# Binding the H Protein: Reading an Interface One Substitution at a Time

The target is glycine cleavage system protein H from Lactobacillaceae, a small protein that shuttles reaction intermediates between the enzymes that break down glycine. The sequence used here may be one domain of it.

Target sequence: MINMAGTIDDSRYFWKARATDGNFRIGLSDAAREEFGEISSVTFSTSDKEIRDGHDFLTLESPNTVSDTTVLHSPESGEVVRFHTELLYQPDLINSADRNKNWIVEVY

The binder is a minibinder of 68 residues.

Starting binder sequence: SIKEINVEFKGFNIKNKDDVEKVKEEIAGEVGMKPEDLSLIIAIKKDNEVSLVFKDKNGEEYRVTFPQ

In silico complex, binder last:
């Protein structure tokens, strides 16, 4: 993977799993946390009610960073059920290895 | 279907939970329910615009949009 503009387009940075309601959750993998370090801010930057493969969906910031805003491209296309909006107020949840905390979006 | 709700809010900050709560209260008053019955399910920032979607206990969805 080459990060030429601070954009990451690598599906290994995400996990996907079926949620209890039958939909699917996508979250930040262990590999991503190892590579990015501690994340201090999360913003959702996708189209209304959908994610699109290879398009922006998540912007991350880290406190160790001069210019370390990282834009993640979505690993797939799908229709959004909900974002994990608590990440806006408690970004430290995304730093957890617990998939109930580090999930980003739920899709149909 | 999703219902568009008009809410005026100068300087809305998506990361300010109090701002979000005030919008929730405005929507609840507009549609005739308690704020506790609305949940924020989508909050996105794109193209200098913020969009929020709230969902009620019956599954109805309400969208508000603010310029940034």
């Amino acid at each position: 993977m080459i990060n030429m503009a601070g954009t990451i387009d690598d599906s290994r940075y995400f996990w996907k799993a079926r949620a209890t309601d039958g939909n699917f959750r996508i979250g930040l993998s262990d590999a991503a946390r190892e590579e990015f370090g501690e994340i201090s801010s999360v913003t959702f930057s996708t189209s209304d009610k959908e994610i699109r493969d290879g398009h922006d969906f998540l912007t991350l910031e880290s406190p160790n960073t001069v210019s370390d805003t990282t834009v993640l491209h979505s690993p797939e296309s799908g229709e959004v059920v909900r974002f994990h909006t608590e990440l806006l107020y408690q970004p430290d949840l995304i730093n957890s290895a617990d998939r109930n905390k580090n999930w980003i979006v739920e899709v149909y | 279907s999703i219902k568009e709700i008009n809410v005026e809010f100068k300087g809305f900050n998506i990361k300010n939970k109090d701002d979000v709560e005030k919008v929730k209260e405005e929507i609840a008053g507009e549609v005739g329910m308690k704020p506790e019955d609305l949940s924020l399910i989508i909050a996105i920032k794109k193209d200098n615009e913020v969009s929020l979607v709230f969902k009620d206990k019956n599954g109805e969805e309400y969208r508000v949009t603010f310029p940034q």

The site on the target has three parts. One strand and the loop after it supply S41 to K49, a mix of small polar residues, the aromatic F44 and the opposite charges of D48 and K49. A second strand region contributes V80, V81, R82 and F83. A helix adds T85, E86, L88 and Y89.

The starting binder meets this surface mainly with its first strand, residues 40 to 45. Its I14, K15 and K17 reach the target's helix and nearby strand, while its E61 and R63 pair with the target's K49 and D48.

All structures and outcomes here are computed, each effect being judged by comparing predicted interfaces; nothing is measured. Each trial is compared with the template, the best design so far, which at first is the starting binder.

## L40Y

What happens when the binder's L40 becomes tyrosine? In the template, L40 packs against the target's T85, and its backbone hydrogen-bonds to the same residue.

The variant ranks far worse, and the template stays. The model no longer places the binder with confidence, so no new contacts can be read. A likely reason is that the larger ring, with its polar hydroxyl, suits this spot less well than leucine.

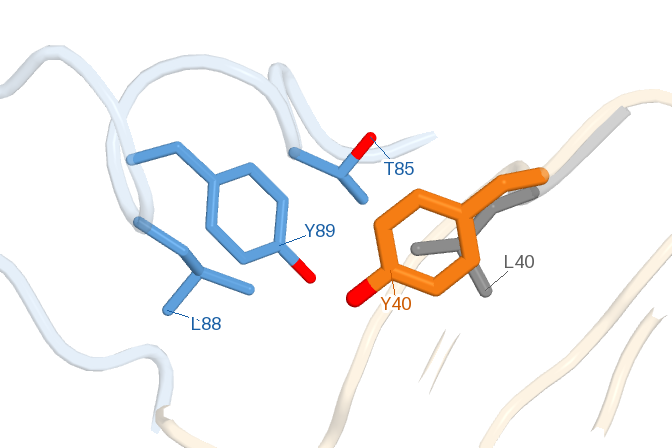
Close-up of L40Y laid onto the earlier design's pose, with the old side chain gray, the new one orange and the target's T85, L88 and Y89 blue. Only one of the repeated predictions is pictured each time, with dashes for its possible hydrogen bonds; the text follows the consensus of the predictions, so the two can differ.

## K15H + E36D

Can histidine stand in for the binder's K15 while E36 is shortened to aspartate? K15 hydrogen-bonds to the target's S41 and T43 and to the backbone of V42, and it also packs on L88. E36 has no steady contact with the target.

Predicted affinity decreases sharply, and the template is kept. The binder's position becomes uncertain, which leaves no contacts to explain the drop. Since the two substitutions arrive together, neither can be blamed alone.

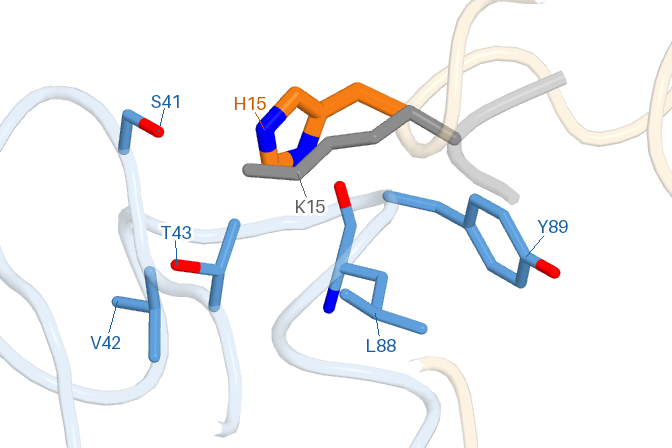
Close-up of K15H, with the target's S41, V42, T43, L88 and Y89 drawn.

## I41E + I42Y

How does the middle of the binder's strand respond to a charge and a ring side by side? I41 packs on the target's R82 and shares a backbone-to-backbone hydrogen bond with F83. I42 packs on K49, V80 and F83.

This pair ranks far worse than the template, which is unchanged. The predicted pose is too unsure to show what E41 or Y42 would touch. Perhaps the loss of two compact, nonpolar side chains is to blame, though the trial cannot say which matters more.

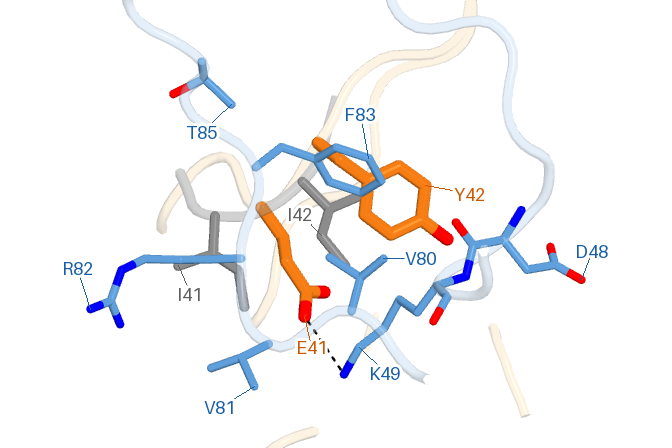
Close-up of I42Y and I41E, with the target's D48, K49, V80, V81, R82, F83 and T85 drawn.

## I42E

Could glutamate at position 42 of the binder profit from the positive charge of the target's K49? The isoleucine it replaces packs on K49, but also on V80 and F83.

By prediction, the answer is no: affinity decreases by a large margin, and I42 remains in the template. No dependable placement emerges, so a pairing with K49 cannot be confirmed. The probable cost is setting a charged group beside nonpolar V80 and F83. This substitution is tested alone, so the result belongs to it.

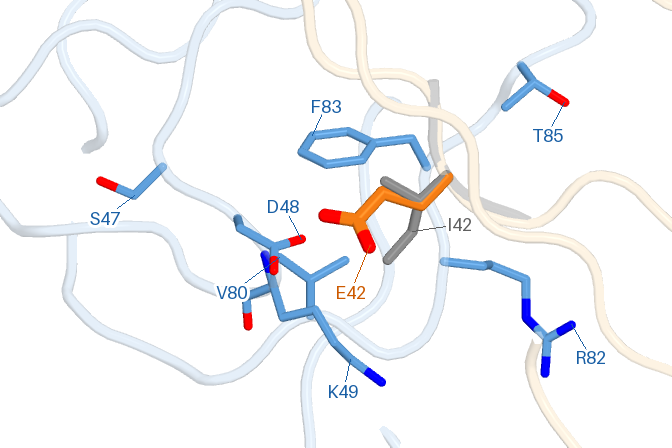
Close-up of I42E laid onto the earlier design's pose, with the target's S47, D48, K49, V80, R82, F83 and T85 drawn.

## A43R + K45R

Is there room for two arginines on this strand of the binder? A43 only grazes the target's F44, T85 and L88. K45 packs on T43 and pairs backbone to backbone with F44.

The double variant ranks far worse, and the template carries on without it. Again the model cannot settle on a binding pose. K45R keeps its positive charge, whereas A43R puts a long, charged side chain where a very small one sat; crowding there is a reasonable suspicion, but the trial does not separate the two.

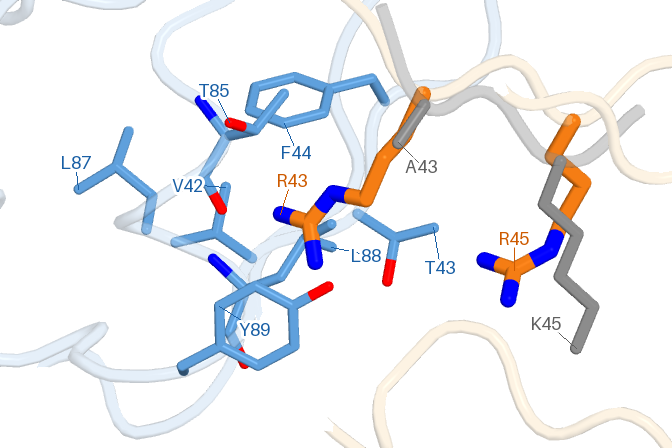
Close-up of K45R and A43R laid onto the earlier design's pose, with the target's V42, T43, F44, T85, L87, L88 and Y89 drawn.

## K15A + E61N

What is lost if two polar contacts are trimmed at once? The binder's K15 hydrogen-bonds to the target's S41, T43 and the backbone of V42, and packs on L88. Its E61 forms a salt bridge with K49.

A large decrease in predicted affinity follows, and neither substitution is carried forward. The modelled complex is not reliable enough to list contacts. Alanine's side chain cannot hydrogen-bond, and asparagine has no charge to offer K49, so either loss, or both, may contribute.

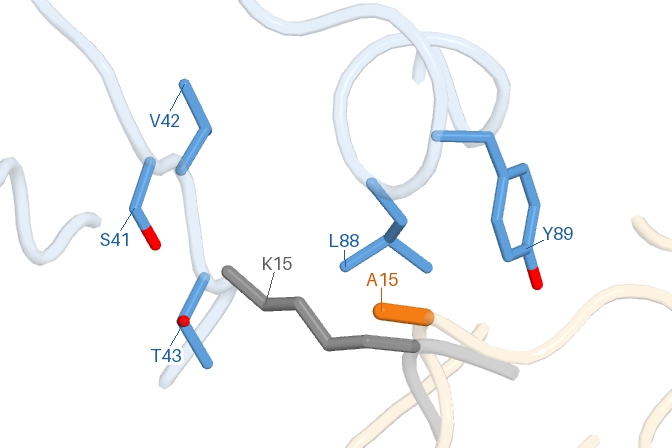
Close-up of K15A laid onto the earlier design's pose, with the target's S41, V42, T43, L88 and Y89 drawn.

## K15F + R63H

Does an aromatic ring near the target's L88 make up for lost polar contacts? The binder's K15 packs on L88 but also hydrogen-bonds to S41, T43 and the backbone of V42. R63, replaced here too, holds a salt bridge with D48.

It does not, at least in this pairing: the variant ranks far worse and the template stands. The pose is left unresolved. Phenylalanine's side chain cannot replace the hydrogen bonds, and histidine carries a weaker positive charge than arginine, so the cause may lie at either position.

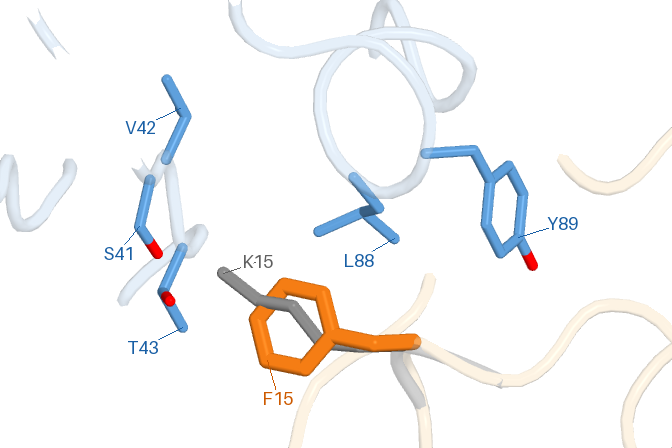
Close-up of K15F, with the target's S41, V42, T43, L88 and Y89 drawn.

## K46E

What if the charge at the binder's K46 is reversed? This lysine lies at the end of the strand and makes only slight contact with the target's S45, T46 and S47.

Predicted affinity stays about the same, so the template is retained. E46 now packs on T46, while elsewhere I14 loses its packing on L88 and I44 its packing on D48. With small gains and losses on both sides, the contacts do not point to one clear reason.

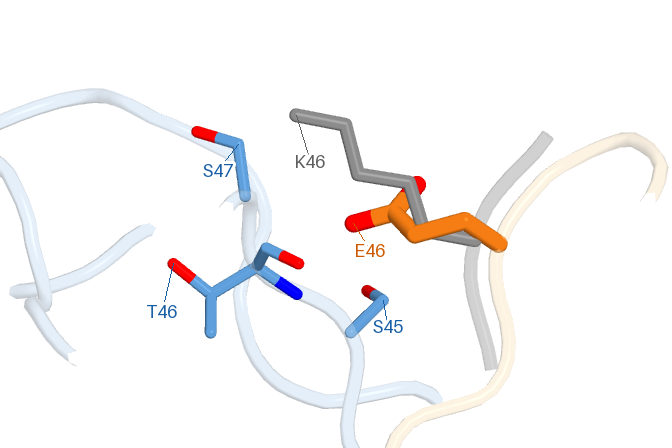
Close-up of K46E, with the target's S45, T46 and S47 drawn.

## L40K

Would a long, flexible, charged side chain work at position 40 of the binder? The leucine there packs on the target's T85 and hydrogen-bonds to it through its backbone.

This variant ranks far worse, and L40 stays in place. No trustworthy pose comes out, so K40 has no contacts to discuss. The positive charge probably sits less comfortably than leucine's nonpolar side chain.

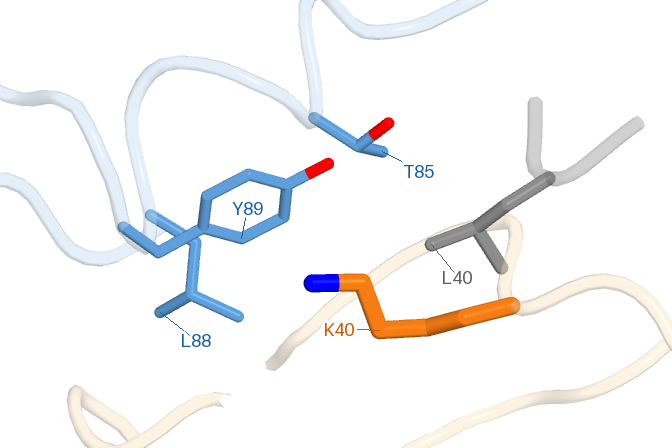
Close-up of L40K, with the target's T85, L88 and Y89 drawn.

## K15H + N48G

Does histidine at position 15 fare differently when its partner is N48G? The binder's K15 has its hydrogen bonds to the target's S41, T43 and the V42 backbone, plus packing on L88. N48, in a loop, has no steady contact.

Predicted affinity increases, and both substitutions enter the template. H15 hydrogen-bonds to T43 and to the backbone of L88; G48 still touches nothing steadily. Histidine's polar ring plausibly keeps position 15 bonded to the target. Even so, I14 loses its backbone hydrogen bond to Y89 and K17 its salt bridge with E86, so the contacts do not fully explain the gain, nor divide it between the two.

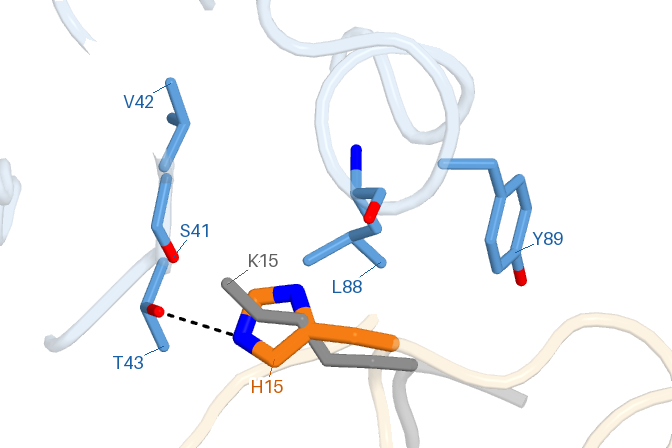
Close-up of K15H, with the target's S41, V42, T43, L88 and Y89 drawn.

## I41F

Can the binder's I41 grow into phenylalanine? In the new template, its steady contact is a backbone-to-backbone hydrogen bond with the target's F83.

The variant ranks worse, though not drastically, and the template is unchanged. F41 packs on V80 and F83, but the backbone bond is gone. Nearby, H15 gains a hydrogen bond to S41, and I42 swaps packing on K49 and V80 for F44 and D48, while I44 leaves F83. The bulkier ring may be disturbing its neighbors.

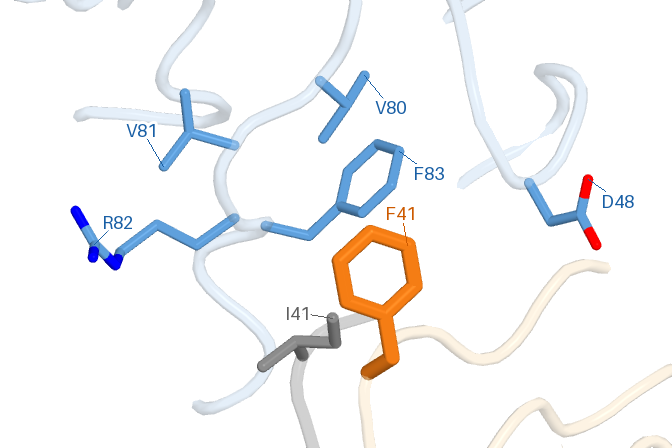
Close-up of I41F, with the target's D48, V80, V81, R82 and F83 drawn.

## L40E + I41L

How does the strand take an acidic residue at 40 beside a reshaped nonpolar one at 41? The binder's L40 packs on the target's T85, and I41 keeps its backbone pairing with F83.

Predicted affinity decreases greatly, and the template holds. E40 finds no steady contact, and L41 merely brushes T85. A43 now packs on L88 and K45 forms a salt bridge with the target's E61, but I14 loses L88, H15 loses T43 and I42 loses V80. Glutamate's charge probably suits the spot beside T85 poorly, although I41L may share the blame.

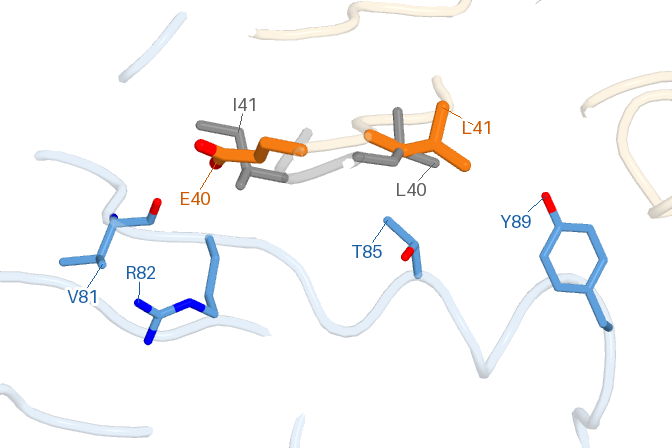
Close-up of I41L and L40E, with the target's V81, R82, T85 and Y89 drawn.

## I2Y + V20W

Do larger aromatic side chains help at the edges of the interface? The binder's I2 comes only lightly near the target's K49, while V20, on its first helix, packs on Y89.

The pair ranks far worse, and neither change is kept. The model gives no firm position for the binder. Tryptophan is much larger than valine and may not fit against Y89, but I2Y is not ruled out as a cause.

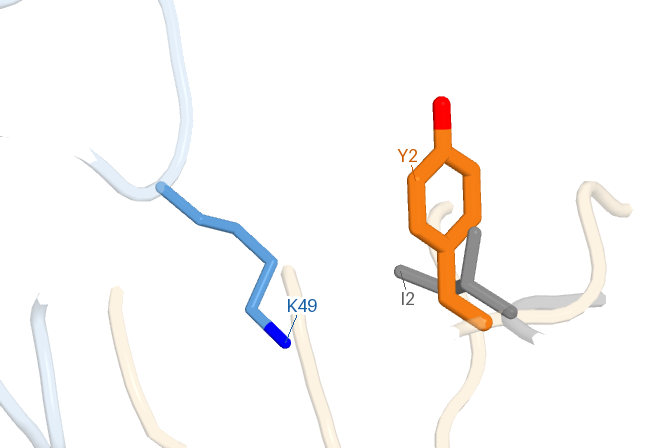
Close-up of I2Y laid onto the earlier design's pose, with the target's K49 drawn.

## V20T

What does a side chain of similar size but greater polarity do at position 20? The binder's V20 packs on the target's Y89, and here it changes alone.

Predicted affinity drops by a wide margin, leaving V20 in the template. The binder settles into a different pose, in which T20 has no steady contact. Threonine's hydroxyl makes it less suited than valine to packing on an aromatic ring, which may be part of the reason.

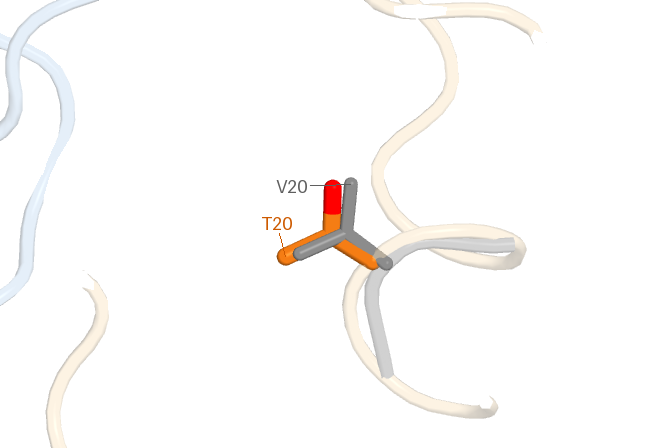
Close-up of V20T, with the old binder laid onto the new pose and no target residue close enough to be drawn.

## L40P + I44V

Can the binder's strand tolerate proline at 40 and a slightly shorter side chain at 44? L40 packs on the target's T85. I44 packs on F44, T46, S47, D48 and F83.

The double variant ranks far worse, so the template remains. Its binding pose cannot be pinned down. Proline commonly disrupts strands, making it the more likely culprit, but valine also gives up some of isoleucine's packing surface, and the trial does not isolate either.

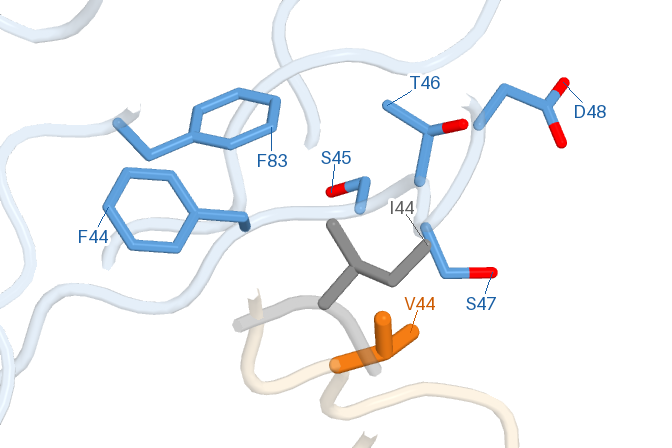
Close-up of I44V, with the target's F44, S45, T46, S47, D48 and F83 drawn.

## S39E

What might a negative charge do at the start of the binder's strand? S39 has no steady contact with the target in the template.

The variant ranks better and becomes the new template. E39 forms a salt bridge with the target's R82. Opposite charges attract, and here glutamate supplies a partner that serine could not, which is the likely source of the gain.

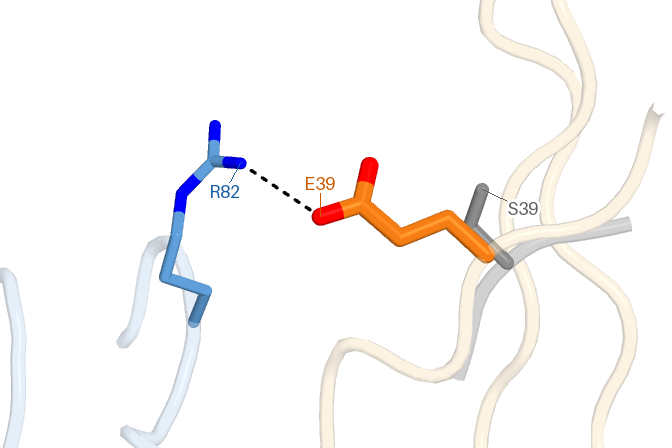
Close-up of S39E, with the target's R82 drawn.

## The best design and what this target wants

The best design overall carries K15H, N48G and S39E, and its predicted affinity is far above that of the starting binder.

Final binder sequence: SIKEINVEFKGFNIHNKDDVEKVKEEIAGEVGMKPEDLELIIAIKKDGEVSLVFKDKNGEEYRVTFPQ

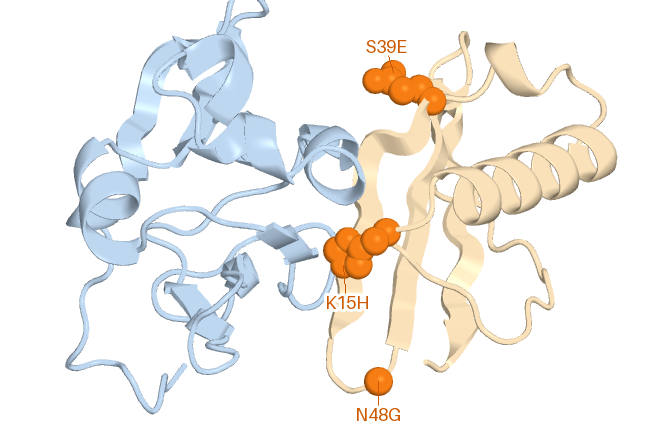
The whole final complex, with the target pale blue, the binder pale orange and the side chains that differ from the start shown as orange spheres.

The predictions favor a binder strand with a nonpolar core. At position 40, leucine beside T85 outranks tyrosine and lysine, each tried alone; glutamate and proline also fail, but in company. At 42, isoleucine suits V80, F83 and K49, and glutamate alone is strongly disfavored. Isoleucine at 41 is preferred to phenylalanine, perhaps because it keeps its backbone pairing with F83. I44 and A43 are best left alone, though their changes are never tested singly.

On the helix, position 20 wants a modest nonpolar side chain against Y89: threonine alone does badly, and tryptophan fails alongside I2Y.

Position 15 appears to want a side chain that can hydrogen-bond near T43. Histidine succeeds with N48G yet fails with E36D, so its worth depends on its company or remains unproven; alanine and phenylalanine fail only in pairs.

Charge pays where it meets its opposite at the rim. E39 with R82 is the clearest case, and the final model also pairs K17 with E86, K46 with D56, E61 with K49 and R63 with D48. Position 46 seems tolerant, since reversing its charge in the starting binder changes little. What to avoid, on these predictions, is charge within the nonpolar strand core, extra bulk at 40 or 41, and polarity at 20.